Side-chain chemistry of a minibinder against tRNA pseudouridine synthase B

A surface that mixes exposed hydrocarbon, charged side chains and open backbone poses a chemical problem: a binder must cover the greasy parts while giving new partners to any polar groups it takes away from water. Such a site, built from helices, a strand and loops, was the target here, on tRNA pseudouridine synthase B from the Nitrospinae/Tectomicrobia group. All structures and binding outcomes described here were computed, and none was measured.

Target sequence: MKLSGALNLRKAAGPTSHDLVDEVRRLVPPRTKVGHAGTLDPMAEGVLPVCLGAATKLFPYLLDCRKTYRAVMRFGLVTDTQDATGRALAEREPGEITLEDAQRLLDTFMGESVQVPPMYSALKQSGTRLHVLARAGVEVERKGRPIQVFGVRALAAAGPLLTFEVTCSRGTYIRALCHDVGALRGSGGCLEALTRTALGPFRLEASRSLEEIRALAGEGRLAGALVSPAEVLAHLPALTVRPEAGGRVRHGGALRASDWGEGETPPGEGPVRLLSPEGELLAVGRVLSPRERGRGWVAPERVFA

Starting minibinder, 68 residues: MSDESKDIVKMIDNSKNNPNMSILAWNLVRRASKYKKVPKEETPRYKKEVRGMGFEEAKKLVLKILSL

Computed backbone of the complex, before any changes:
Amino acid sequence: MKLSGALNLRKAAGPTSHDLVDEVRRLVPPRTKVGHAGTLDPMAEGVLPVCLGAATKLFPYLLDCRKTYRAVMRFGLVTDTQDATGRALAEREPGEITLEDAQRLLDTFMGESVQVPPMYSALKQSGTRLHVLARAGVEVERKGRPIQVFGVRALAAAGPLLTFEVTCSRGTYIRALCHDVGALRGSGGCLEALTRTALGPFRLEASRSLEEIRALAGEGRLAGALVSPAEVLAHLPALTVRPEAGGRVRHGGALRASDWGEGETPPGEGPVRLLSPEGELLAVGRVLSPRERGRGWVAPERVFA
Amino acid sequence: MSDESKDIVKMIDNSKNNPNMSILAWNLVRRASKYKKVPKEETPRYKKEVRGMGFEEAKKLVLKILSL
């Protein structure tokens, strides 16, 4: 049986994201493609979508989606990793923090902001990933990178600990956010605990633990637990392709308004799902620029087979 | 000063000795500009106007914006 779709896996703290992919790979037929969408650090937990088979073609669209995290940060502690598992570099008495004060600090990063990536990250410097350099004891200067914060809310404060929720763009490091919040407060700070509660359409409350996935696989029921390719991209708008245009979509041909459902309008920009009348994913399309519109309005960018 | 202005001034002062001061200052310039409703095209740009500023220059810029 060929598996195509994604598992909404709930990663526990401890294992790497790759460790979970390896475990899933053991549960599926040989040569099934398996990969995850969006790395979680070993200390982090929560939503880790794992794509199977042809659905691995959808990774670029998952990596671009918004992520929501619930984070616990610790004021008063600065570490080399910017989380509580690292070596302490400075400690200070944090003083009392209220939810109102915490919210004002977090608001600094709302919208467009800039972040220095942690030394322990997957980014590259001079051809080498930063986390490799950090483990070898090499520290390098890192450039600021833009991020987007779509929402941020202080949830609870207890002693030196602040729990907050943040919805953000790809490339946002919650460790760096905690470090920067602590710096703005003057006490220092680092990430204590992290849960990804959403990645695009994948939500924590619908996730399954690795143990649950193993049980489903042992009962021959893994296929029924897959999120369909169309639903993997549920965060994207959709057009229903008329049956007579399906062949053109499969061969990469551009579409015009007559090729999709009456009254449907493509988005102004960005990717769009091209669905069959039955709701199956045919392709991901891109909206053509005004200069390109002699060819049509939407062109298949990634044909799903 | 308003509570928002007092907070921004406190935050820039807290950042004085941070290794990432120029990045923190940029984020605070943006926050001050948003608070004072400075048009986006008139907001200082990180890479051309704030990058490389020392603490005193960055604080002067924040205070200038807050005085609008």

Below, residues numbered above 100 belong to the target and all others to the binder. In the starting model, the binder's first helix paired D7 with target R104, laid M11 against L105 and L184, and set N14 beside L184, R185 and G186. Its second helix reached both the target helices and the strand around V114, while K40 in its third helix formed a salt bridge with E112. Each mutant was compared with its parent, the best design up to that point.

1. For R to K at position 30, predicted affinity was essentially unaltered. In the second helix, R30 had rested on target E112 and hydrogen-bonded to its backbone. Lysine did the same and added hydrogen bonds to S113 and the backbone of T108 and M110. Binder W26 also settled against E112 and S113, and K47 paired with E112. These extra contacts brought no clear advantage, and the parent was retained.

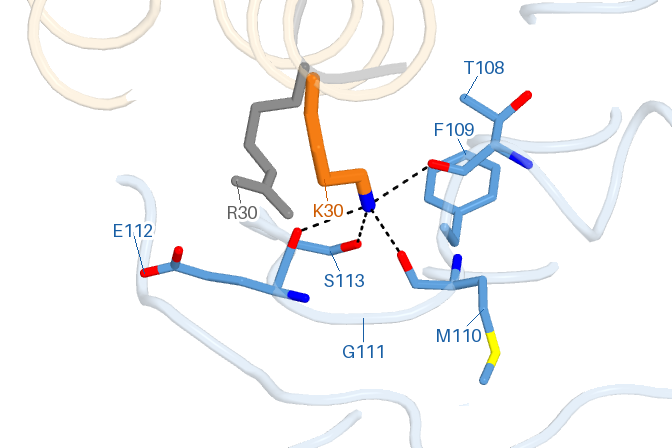
R to K at position 30 beside target T108 through S113, with the old side chain in gray, the new one in orange and target residues in blue. Each close-up shows one of several predicted models, with close polar atoms joined by dashes; the text counts only contacts that most of the models share.

2. With S to Y at position 15, predicted binding was far weaker than for the parent. The serine, in the first helix, had only grazed target L184, and the mutant could not be placed reliably on the target. A large, rigid ring may not have fitted the available space. Serine stayed.

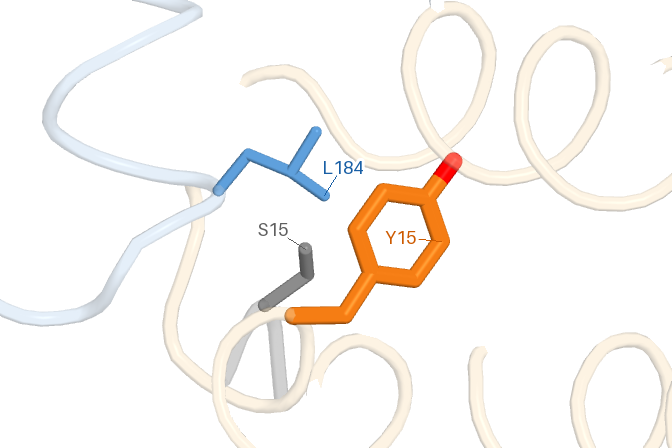
S to Y at position 15, beside target L184.

3. The mutant with I to V at position 23 was predicted to bind more strongly. Isoleucine in the second helix had lain against target V114 and V116; valine kept both and also met Q115. Valine is branched like isoleucine but one carbon smaller, which perhaps let the helix sit closer to the strand. This mutant became the parent.

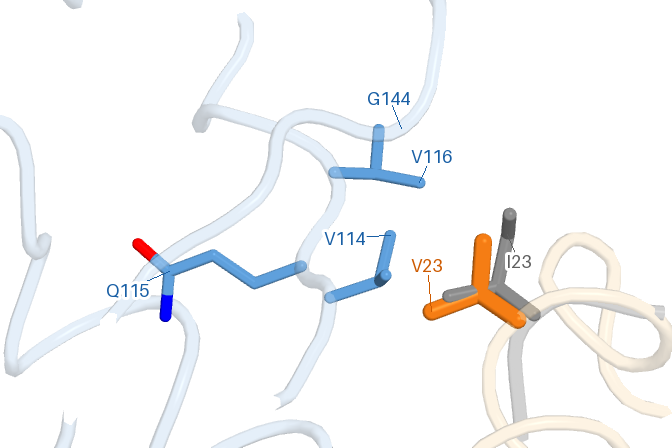
I to V at position 23, with target V114, Q115, V116 and G144.

4. The binder was modified by D to E at position 3, and its computed affinity held steady. Aspartate, early in the first helix, had made no lasting contact with the target, whereas the glutamate residue formed a backbone hydrogen bond with R104. A bond so near the chain end may have been too exposed to add much. The mutation was not kept.

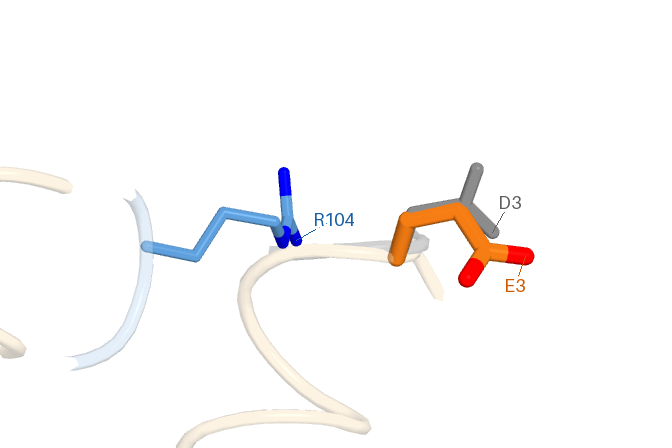
D to E at position 3, near target R104.

5. For R to K at position 30, now made in the parent carrying V23, predicted affinity improved. Here arginine had offered only a hydrogen bond to the backbone of target E112. Lysine preserved that bond and also leaned on E112, while binder N27 gained a hydrogen bond to S113. The same mutation had been neutral earlier, so its value apparently depended on how V23 seated the helix. K30 was carried forward.

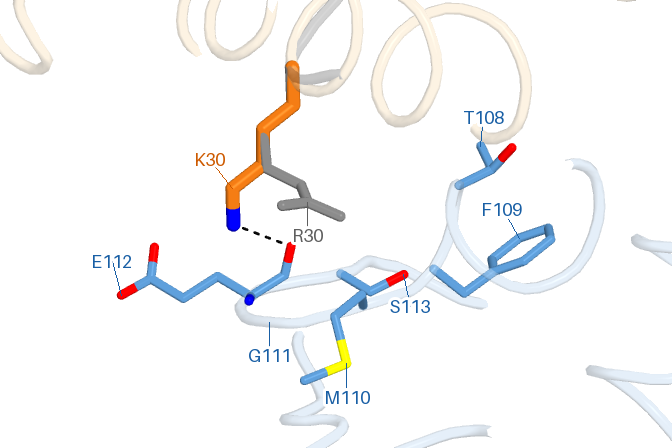
R to K at position 30, alongside target T108, M110, E112 and S113.

6. With E to K at position 4, modelled binding was much weaker than for the parent. Neither side chain at this first-helix position held a persistent target contact, so the contacts did not explain the loss. Reversing the charge might have repelled target R104 or destabilized the start of the helix, where acidic residues are generally favorable. Glutamate was retained.

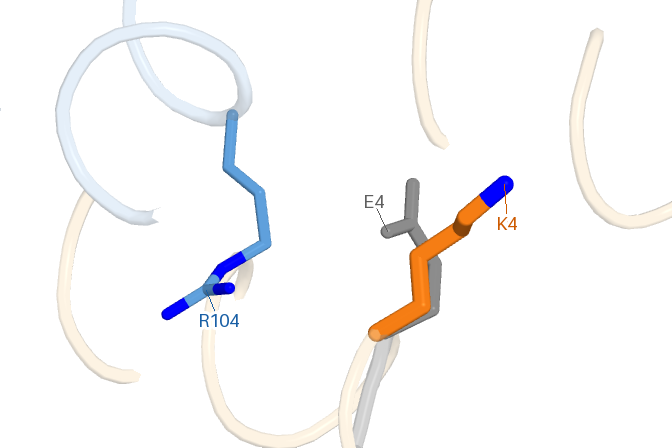
E to K at position 4, with target R104.

7. The mutant with R to I at position 31 was expected to bind far less strongly. From the second helix, arginine had hydrogen-bonded to the backbone of target R104 and to T108, against which it also lay. The mutant had no dependable bound arrangement and was dropped. Isoleucine's side chain cannot donate hydrogen bonds, which probably cost the binder a polar anchor.

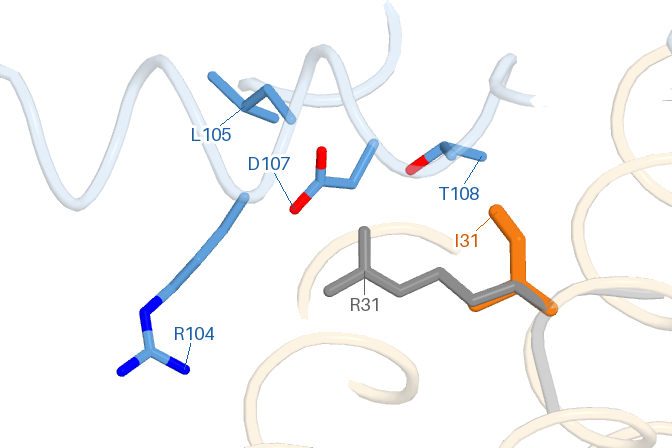
R to I at position 31, overlaid on the parent's pose, with target R104, L105, D107 and T108.

8. The binder was altered by R to T at position 31, and its predicted affinity fell sharply. Arginine's hold on target R104 and T108 again gave way to an uncertain placement. Threonine can hydrogen-bond but is short, so the two substitutions together suggested that this position needed reach as well as polarity. R31 stayed.

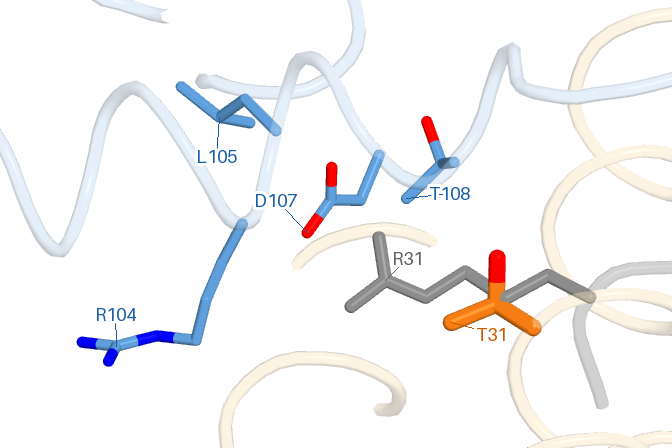
R to T at position 31, with target R104, L105, D107 and T108.

9. For L to V at position 24, computed affinity was severely compromised. Leucine in the second helix had pressed against target D180 and L184, and no convincing complex emerged with valine. The shorter side chain probably failed to span the gap, and valine is also less suited to a helix. The parent was unchanged.

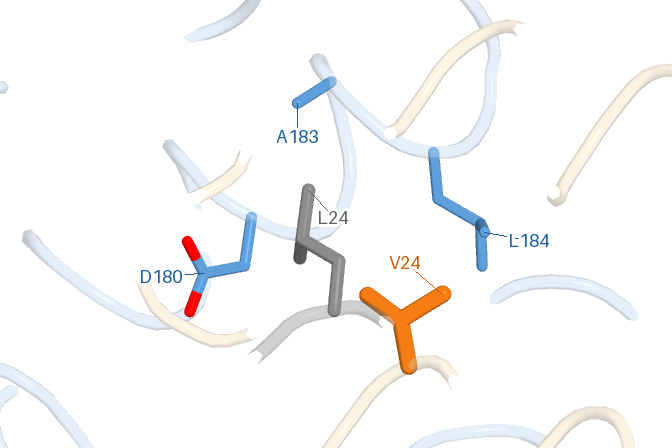
L to V at position 24, with target D180, A183 and L184.

10. With N to D at position 14, predicted binding was far weaker than for the parent. Asparagine in the first helix had hydrogen-bonded to the backbone of target L184 and R185 and nestled against them and G186. The mutant's placement was unreliable, and it was set aside. The end of a target helix presents carbonyl oxygens, so exchanging an amide donor for a negative charge plausibly turned attraction into repulsion.

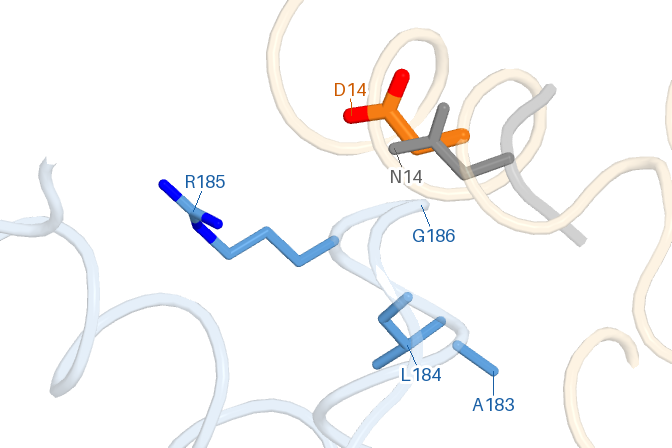
N to D at position 14, beside target A183 through G186.

11. The mutant with L to W at position 24 was predicted to bind much less strongly. Where leucine had fitted against target D180 and L184, tryptophan yielded no trustworthy complex, probably because its ring crowded the interface. With both a smaller and a larger residue disfavored, the position appeared to select for size and shape. Leucine was kept.

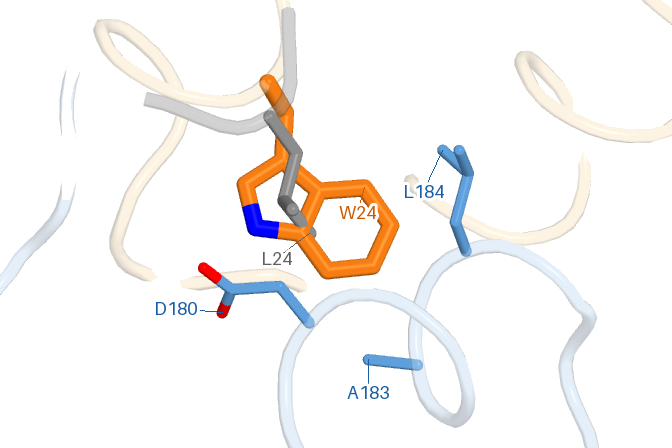
L to W at position 24, with target D180, A183 and L184.

12. The binder was modified by S to I at position 15, and its modelled affinity rose. Serine's glancing touch on target L184 became real packing, adding to the cover provided by binder M11, L24 and L28. Set beside the tyrosine result, this suggested room for a medium aliphatic group but not a long aromatic one. This mutant became the parent.

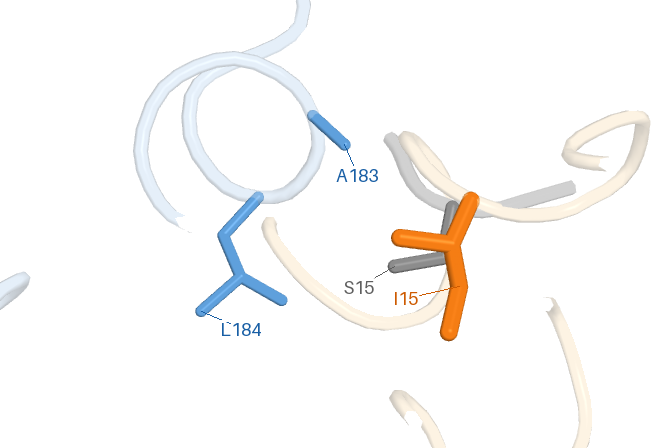
S to I at position 15, beside target A183 and L184.

13. For W to Y at position 26, predicted affinity was about unchanged. Tryptophan in the second helix had covered target E112, S113 and V114, whereas tyrosine met only V114. Binder N27 lost its hydrogen bond to S113 and Y46 its contact with V114, but K47 gained a salt bridge to E112. The gain may have offset the losses, and W26 was retained.

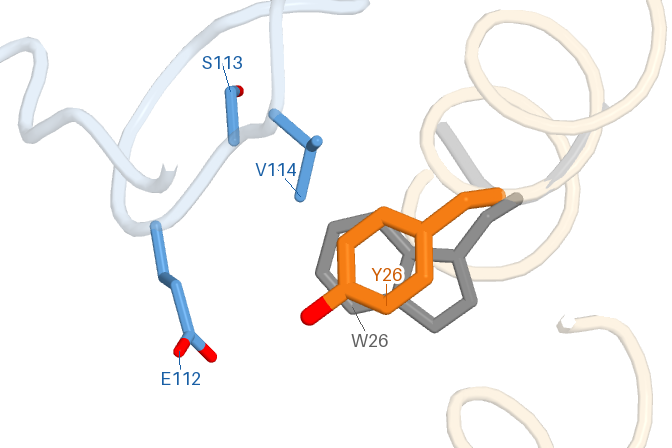
W to Y at position 26, with target E112, S113 and V114.

14. With L to F at position 28, computed binding was far weaker than for the parent. Leucine in the second helix had sat against target L184, and the mutant found no well-defined binding position. A broad, flat ring probably could not fit among the side chains gathered there. The mutation was discarded.

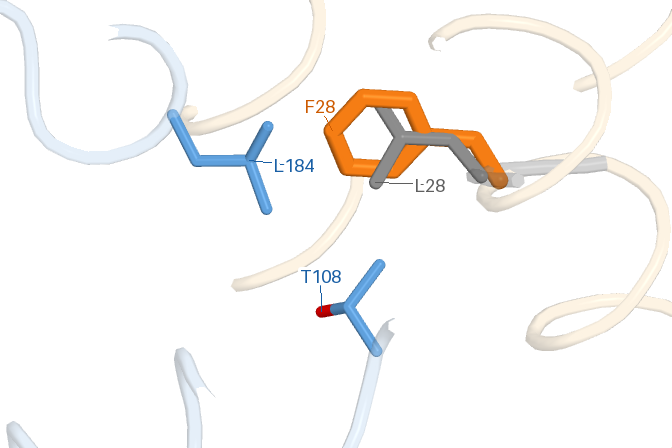
L to F at position 28, with target T108 and L184.

15. The mutant with P to E at position 44 was predicted to bind more strongly. Proline in the third helix had made no stable target contact, while glutamate lay near the like charge of target E112. Binder K47 gained a salt bridge to E112, although K30 stopped packing against E112 and Y46 against V114. These mixed changes did not fully explain the gain; removing proline may have steadied the helix and positioned K47. E44 was kept.

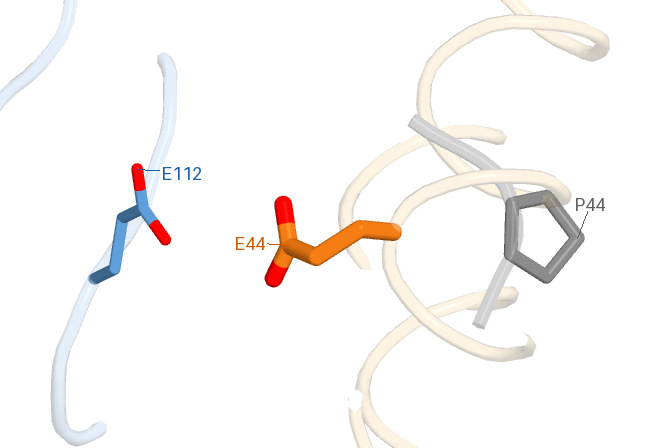
P to E at position 44 near target E112, with the earlier binder overlaid on the mutant's pose.

The best design of the series combined I15, V23, K30 and E44. It was predicted to bind far more strongly than the start, through a confidently modelled interface.

Final sequence: MSDESKDIVKMIDNIKNNPNMSVLAWNLVKRASKYKKVPKEETERYKKEVRGMGFEEAKKLVLKILSL

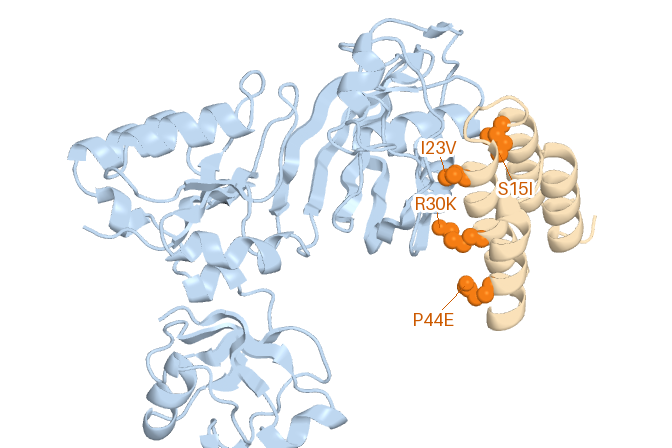
The whole final complex, with the target in pale blue, the binder in pale orange and side chains that differ from the start as orange spheres.

Overall, the predictions favored medium-sized hydrophobic side chains around target L184, supplied by binder M11, I15, L24 and L28, and a compact valine at position 23 against V114 through V116. They favored hydrogen-bond donors facing the target backbone: asparagine at 14, a long arginine at 31 and, alongside V23, lysine at 30. W26 and N27 lined the strand, with tyrosine tolerated at 26. D7 and K47 complemented the charges of target R104 and E112, and glutamate was preferred to proline at 44. The changes to avoid, by these predictions, were aromatic bulk at 15, 24 or 28, shorter side chains at 24 or 31, a negative charge at 14 and a positive charge at 4.